A minibinder for an Aeromicrobium thioesterase

A tyrosine at the end of a strand marked the site on the thioesterase from Aeromicrobium sp. PE09-221, offering its ring to a helix of the starting minibinder and its backbone to a neighboring strand. All structures and binding effects described here were computed, not measured.

Target: MPIPADHARWWSTTMPVWRTSVDVLGHMTAAHYAAIYEEVSMEFFSAITGQEDPSYVNAQTTIDYRREVLHRLSPIEIRVAITRMDDSSFEMTMVLLNREQSVCSMARNHYVAWDRFERGRRSLTASEYRALQEHLAIQQE

Starting binder: ERVREFYVDFTREEFIAFASDLAFSFFRPRGKHARVTFRPDPGSGTQTAIVEVDDERYIFISRR

Structure prediction before any mutation:
């Protein structure tokens, strides 16, 4: 998974590396990468759609480990963009950086728009589509 | 030798924990890049986890 060239321009958030997320050597454990990406993806959806609980189903998650996340290099920054989309689905790419701005990890999630009432795949609304489109990365496909 | 497939009886949570720990066991002590992919499939009951390190690929498949 190549590092996206334009990630410095993406939407971003920061969070501390908590002591409960690291081992005795100060290195973040495998389980916490996934938890971070899930939390950040929900924050991103809330920020761009204004919905507290947007209805998207995660159909695939890929996590790339490149450099250890160290407690002493807290806080981390997670940058988020949409890297592909169609009328009912989209791909989100996340880049995790330490305080020194080194890329430590990346994640790629495939989401499908979901109708909770009908329990099935739906099209993105015009509002949702526009919000996601505003965060499209320069390097798509 | 480049692709190894395993059939296991794991829950979704067990898959995530196992595959993540395996990828990390190659990543941390050896300084190698590692990748893990999860594909849940609640419709068929088949779940797949793929761990990739260098030119090796480990595929774990559960039908339960």
């Amino acid at each position: 998974m190549p590092i996206p060239a334009d990630h410095a321009r993406w939407w971003s958030t920061t969070m501390p590396v908590w002591r409960t997320s690291v081992d005795v050597l100060g290195h973040m454990t495998a389980a916490h990468y996934a938890a971070i990406y899930e939390e950040v993806s929900m924050e991103f959806f809330s920020a761009i759609t204004g919905q507290e609980d947007p209805s998207y189903v995660n159909a695939q998650t890929t996590i790339d480990y490149r450099r250890e996340v160290l407690h002493r290099l807290s806080p981390i920054e997670i940058r988020v963009a949409i890297t592909r989309m169609d009328d009912s689905s989209f791909e989100m790419t996340m880049v995790l950086l330490n305080r020194e701005q080194s890329v430590c990890s990346m994640a790629r999630n495939h989401y499908v728009a979901w109708d909770r009432f009908e329990r099935g795949r739906r099209s993105l609304t015009a509002s949702e589509y526009r919000a996601l489109q505003e965060h499209l990365a320069i390097q798509q496909e | 030798e480049r692709v190894r497939e395993f059939y296991v009886d794991f829950t979704r949570e067990e898959f995530i924990a196992f595959a993540s720990d395996l990828a990390f066991s190659f990543f941390r002590p050896r300084g190698k890049h590692a990748r893990v992919t999860f594909r849940p499939d609640p419709g068929s009951g088949t779940q797949t986890a793929i761990v990739e390190v260098d030119d090796e690929r480990y595929i774990f498949i559960s039908r339960r």

In round 1, following F38L and P42L, predicted binding was greatly enhanced. The binder's strand residue 38 kept its backbone hydrogen bond to target Thr61, while Leu42 reached from a loop to target Ala59, where proline had made no lasting contact. This added nonpolar contact plausibly helped, though neither mutation was tested alone. The variant became the incumbent.

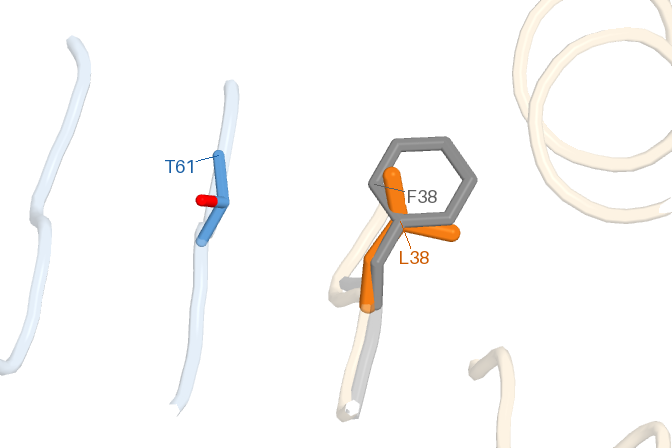
F38L beside target Thr61, with the old side chain gray, the new one orange and the target blue. The close-ups each come from a single predicted structure, whose polar contacts are dashed; the text follows the consensus of the predictions, so the two can differ.

For the F27I and R35A variant of round 2, the modelled interface bound worse. The binder's helical Phe27 had lain across target Tyr65, Arg66, Arg67 and Glu68; isoleucine reached only Tyr65. On the binder's strand, Ala35 gave up arginine's salt bridge to target Asp64. Either loss could have mattered.

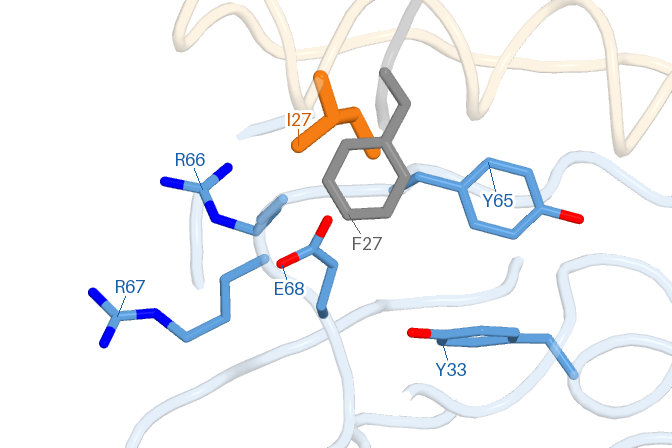
F27I beside target Tyr65, Arg66, Arg67 and Glu68.

For the F24Y and F27R variant of round 3, binding probably deteriorated, according to the prediction. Helical Tyr24 stayed against target Ala30, Tyr33 and Tyr65 but left Thr29. Binder Arg27 paired with target Glu68 while binder Arg28 lost its bridges to Glu68 and Asp23, suggesting that the adjacent arginines competed.

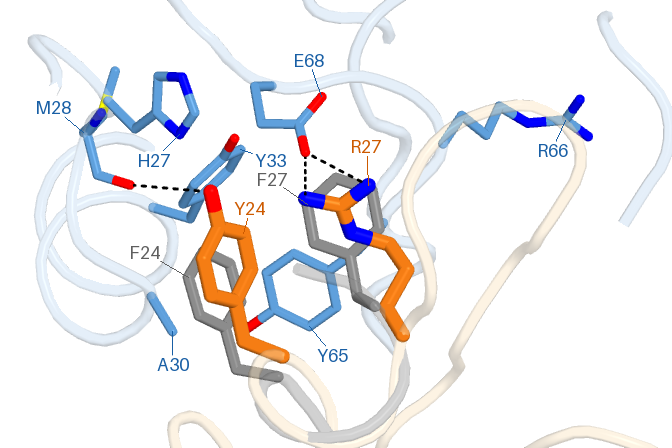
F24Y and F27R near target Ala30, Tyr33, Tyr65 and Glu68.

With A34Y and R35I introduced in round 4, predicted affinity fell. The new strand tyrosine leaned on target Tyr65, and binder Phe27 lost its hold on target Tyr65 through Arg67, perhaps through crowding. Isoleucine still touched target Asp64 but could not complement its charge.

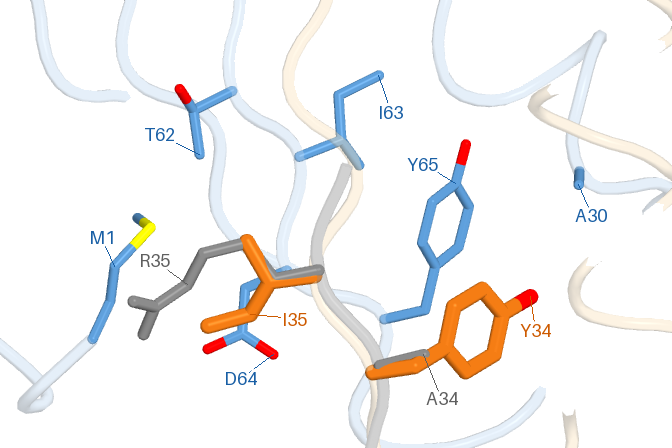
A34Y and R35I near target Thr62, Asp64 and Tyr65.

Following F27N and P40Q in round 5, computed binding was reduced. Unlike proline, Gln40 had a backbone amide hydrogen to donate, and it bonded to target Ala59. The small, polar Asn27 only grazed target Tyr65, however, and losing the ring may have outweighed that gain.

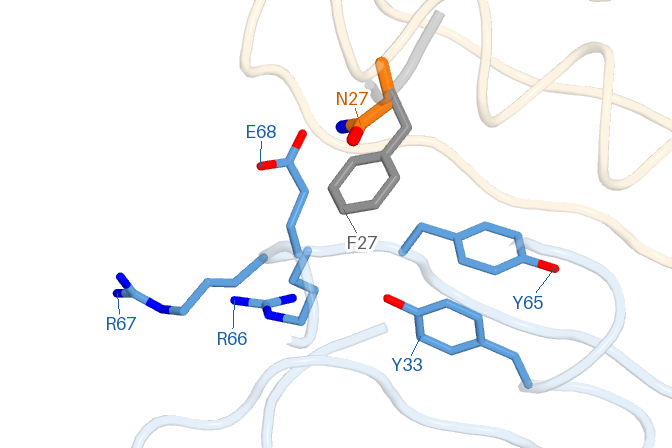
F27N beside target Tyr65 through Glu68.

In round 6, the R28S and A34L variant was predicted to bind worse. The binder's helical Arg28 had bridged target Asp23 and Glu68 and hydrogen-bonded to the backbone of Met28; serine reached none of them. Binder Leu34 added contact with target Tyr65, which apparently either failed to compensate or was itself unfavorable.

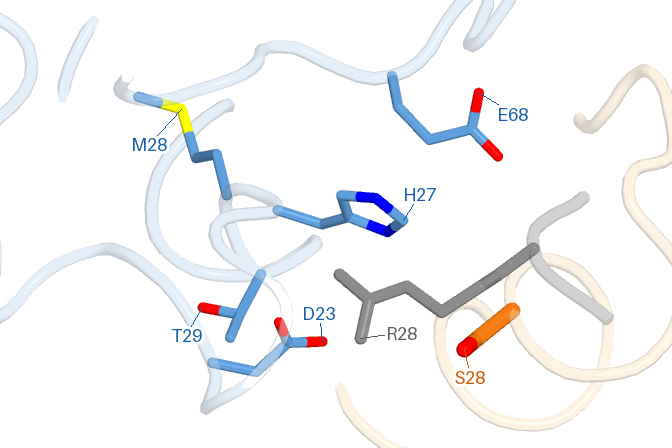
R28S near target Asp23, Met28 and Glu68.

For the F27R and L38E variant of round 7, predicted binding deteriorated. Binder Arg27 again paired with target Glu68 but left Arg66 and Arg67, whose like charges may have discouraged it. Glutamate preserved the backbone bond to target Thr61 without finding a salt bridge.

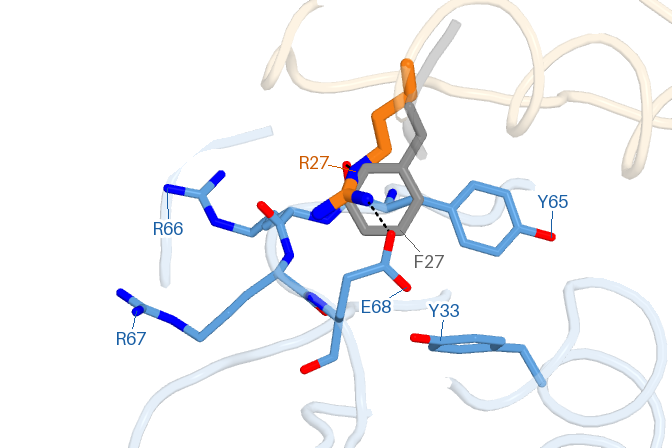
F27R beside target Tyr65, Arg66, Arg67 and Glu68.

With F27L and R28I introduced in round 8, expected affinity held roughly steady, and the incumbent stayed. Leucine still covered target Tyr65 through Arg67, isoleucine rested against target His27 and Glu68, and binder Ser20 gained a hydrogen bond to Tyr65. These contacts seemed to offset the lost salt bridges.

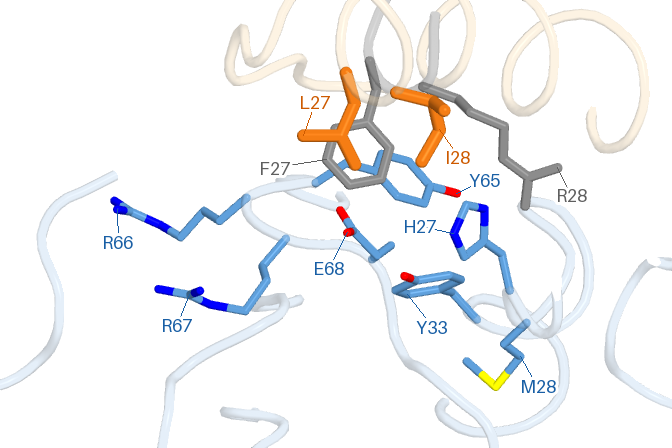
F27L and R28I near target His27 and Tyr65 through Glu68.

Following H33E and V53Y in round 9, predicted binding was enhanced, and both mutations were carried forward. In a binder loop, Glu33 kept histidine's contact with target Arg66 and added a salt bridge. That charge pairing was the likelier cause, since binder strand position 53 had no persistent target contact before or after, but an indirect effect remained possible.

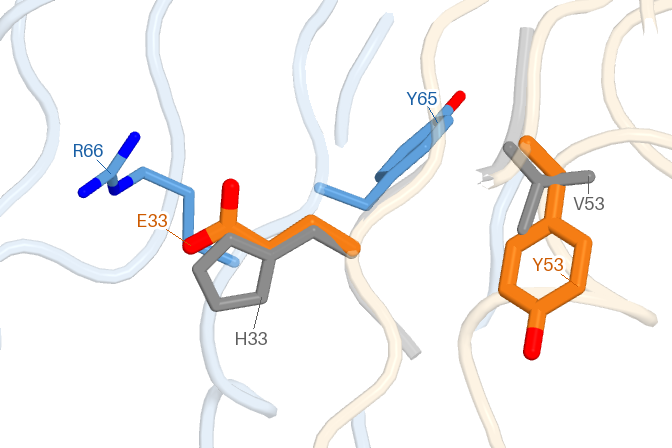
H33E and V53Y with target Tyr65 and Arg66.

For the R28Y and L38F variant of round 10, the modelled interface bound much as before, and the incumbent was retained. Tyrosine traded arginine's polar bonds for packing against target His27 and Glu68, as isoleucine had. The restored phenylalanine kept the backbone bond to target Thr61.

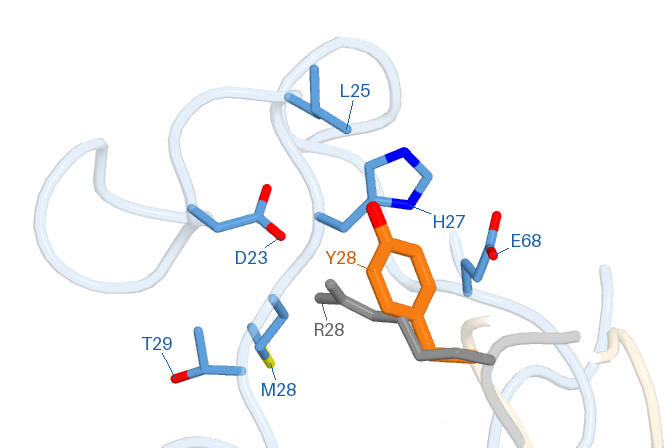
R28Y near target Asp23, His27 and Glu68.

For the F27H and L42A variant of round 11, computed binding deteriorated sharply. Histidine touched the same target residues as phenylalanine, whereas binder Ala42 lost leucine's contacts with target Val57 and Ala59. This pointed toward the loop leucine, although histidine's greater polarity could also have been costly.

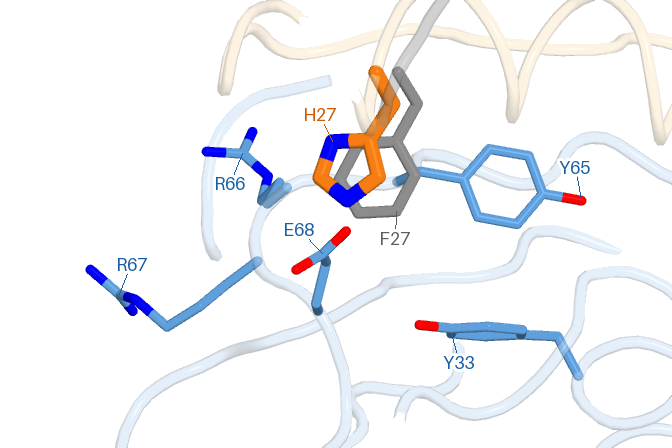
F27H beside target Tyr33 and Tyr65 through Glu68.

With S20Y and P40F introduced in round 12, predicted affinity rose, giving a new incumbent. Helical Ser20 had scarcely reached the target, but tyrosine extended to the target's nonpolar Ala34 and Ile63. Binder Phe40 formed a backbone hydrogen bond with target Ala59, and binder Leu42 shifted from target Val57 to Val112. Better filling and longer strand pairing may both have contributed.

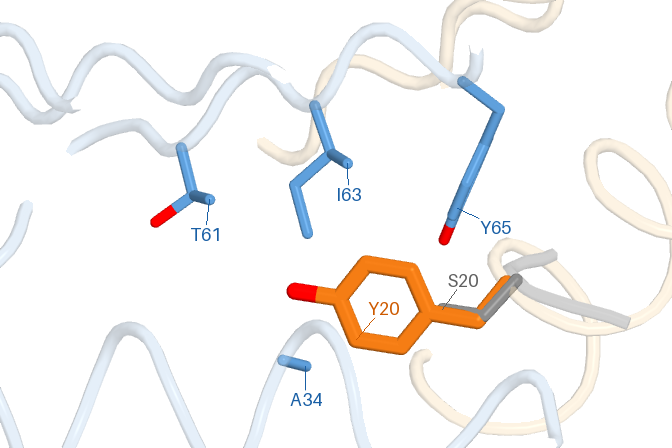
S20Y near target Ala34, Ile63 and Tyr65.

Following L38N and F40I in round 13, modelled binding was reduced. The backbone bonds to target Thr61 and Ala59 survived, and isoleucine even added packing against Ala59, so the contacts did not explain the result. Asparagine's low preference for strands was one possible cause.

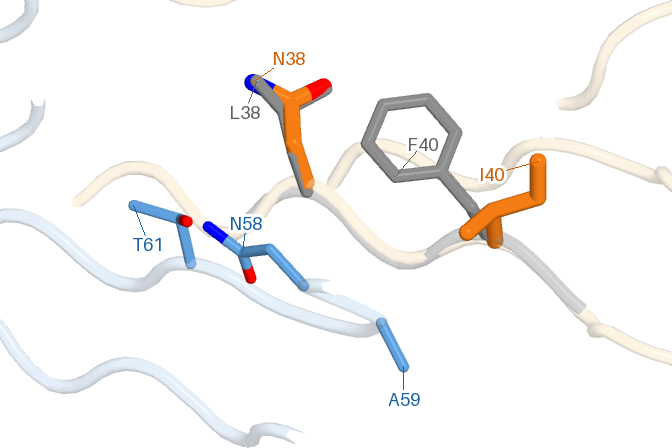
L38N and F40I beside target Asn58, Ala59 and Thr61.

In round 14, the F27A and E33Y variant was predicted to bind far worse. Alanine merely brushed target Tyr65, while the new tyrosine exchanged the salt bridge with target Arg66 for a hydrogen bond to Asp64. Binder Arg28 also lost its bonds to target Met28 and Glu68, so the damage seemed to spread.

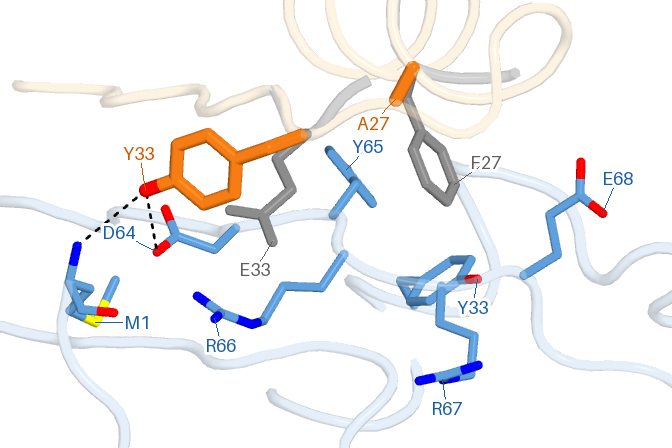
F27A and E33Y near target Asp64 through Glu68.

For the Y20H and F27I variant of round 15, expected binding deteriorated greatly. Histidine hydrogen-bonded to target Tyr65 and touched Ala30 and Ile63, but no longer met target Ala34. Isoleucine again reached only Tyr65. The new polar bond appeared a poor return for the lost packing.

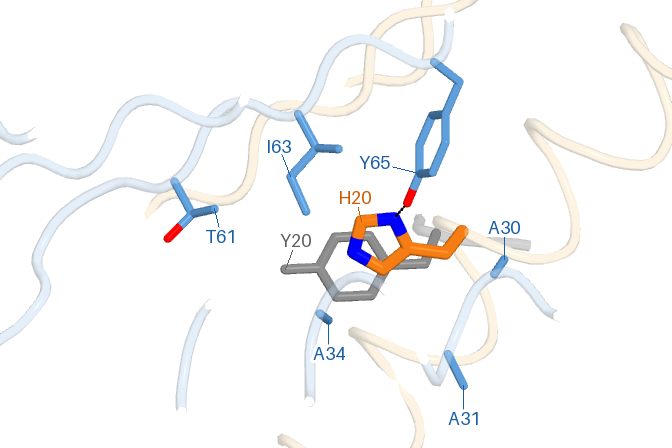
Y20H near target Ala30, Ala34, Ile63 and Tyr65.

With Y20S and R35N introduced in round 16, predicted affinity fell steeply. Serine surrendered the packing against target Ala34 and Ile63, and asparagine lost the salt bridge to target Asp64. Binder Glu33 now lay close to that aspartate, suggesting that the arginine had also eased repulsion between the acids.

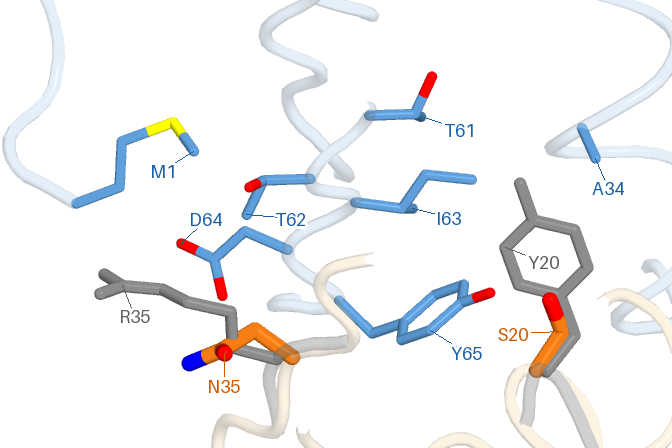
Y20S and R35N near target Ala34, Ile63 and Asp64.

Following F24H and A34V in round 17, computed binding was essentially unaltered, and neither mutation was kept. Histidine left target Tyr33 and Tyr65 but hydrogen-bonded to Asp23 and the backbone of Ala30, while valine settled against Tyr65. These gains apparently balanced the losses, which included binder Arg28's bonds to target Met28 and Glu68.

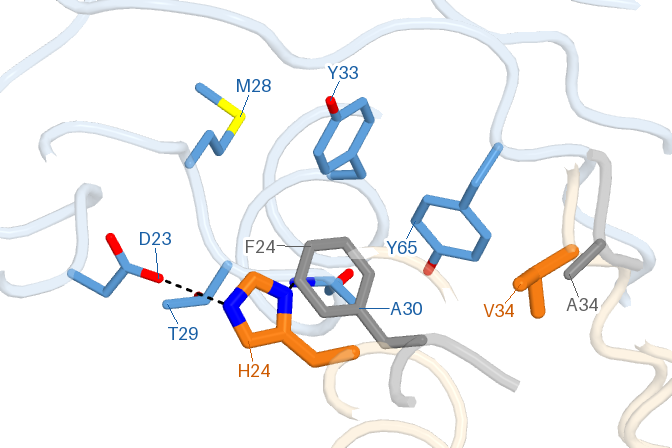
F24H and A34V near target Asp23, Ala30, Tyr33 and Tyr65.

The best design was the incumbent from round 12, which carried S20Y, H33E, F38L, P40F, P42L and V53Y. Its interface was modelled with confidence, and it was predicted to bind far better than the starting binder.

Final binder: ERVREFYVDFTREEFIAFAYDLAFSFFRPRGKEARVTLRFDLGSGTQTAIVEYDDERYIFISRR

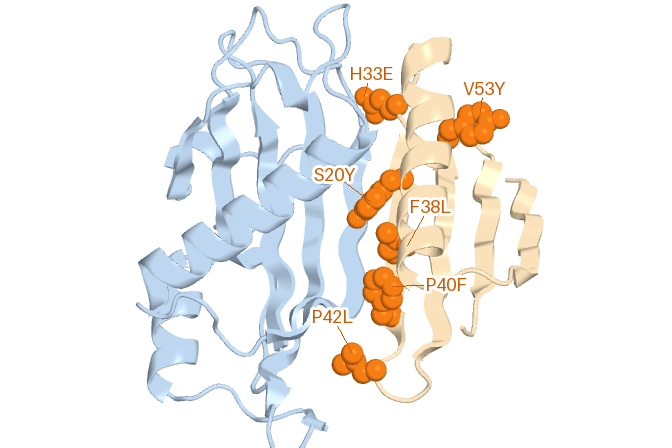
The final complex, with the target pale blue, the binder pale orange and the side chains that differ from the start as orange spheres.

Because mutations came in pairs, the preferences of single positions remained inferences. The predictions favored a binder strand whose residues 34, 36, 38 and 40 paired with the backbone of target Tyr65, Ile63, Thr61 and Ala59, followed by a leucine at 42 to cover nonpolar surface. Binder Glu33 and Arg35 supplied charges opposite to those of target Arg66 and Asp64.

On the binder's helix, the predictions favored tyrosine at 20 and a broad hydrophobic side chain at 27, either phenylalanine or perhaps leucine. Position 24 accepted phenylalanine or histidine, and 28 accepted arginine or a bulky uncharged residue. They disfavored variants that shortened binder residues 20, 28, 35 or 42 to small side chains, placed a large one at 34 or a polar one at 38, or covered target Tyr65 with a small, polar or beta-branched residue at 27.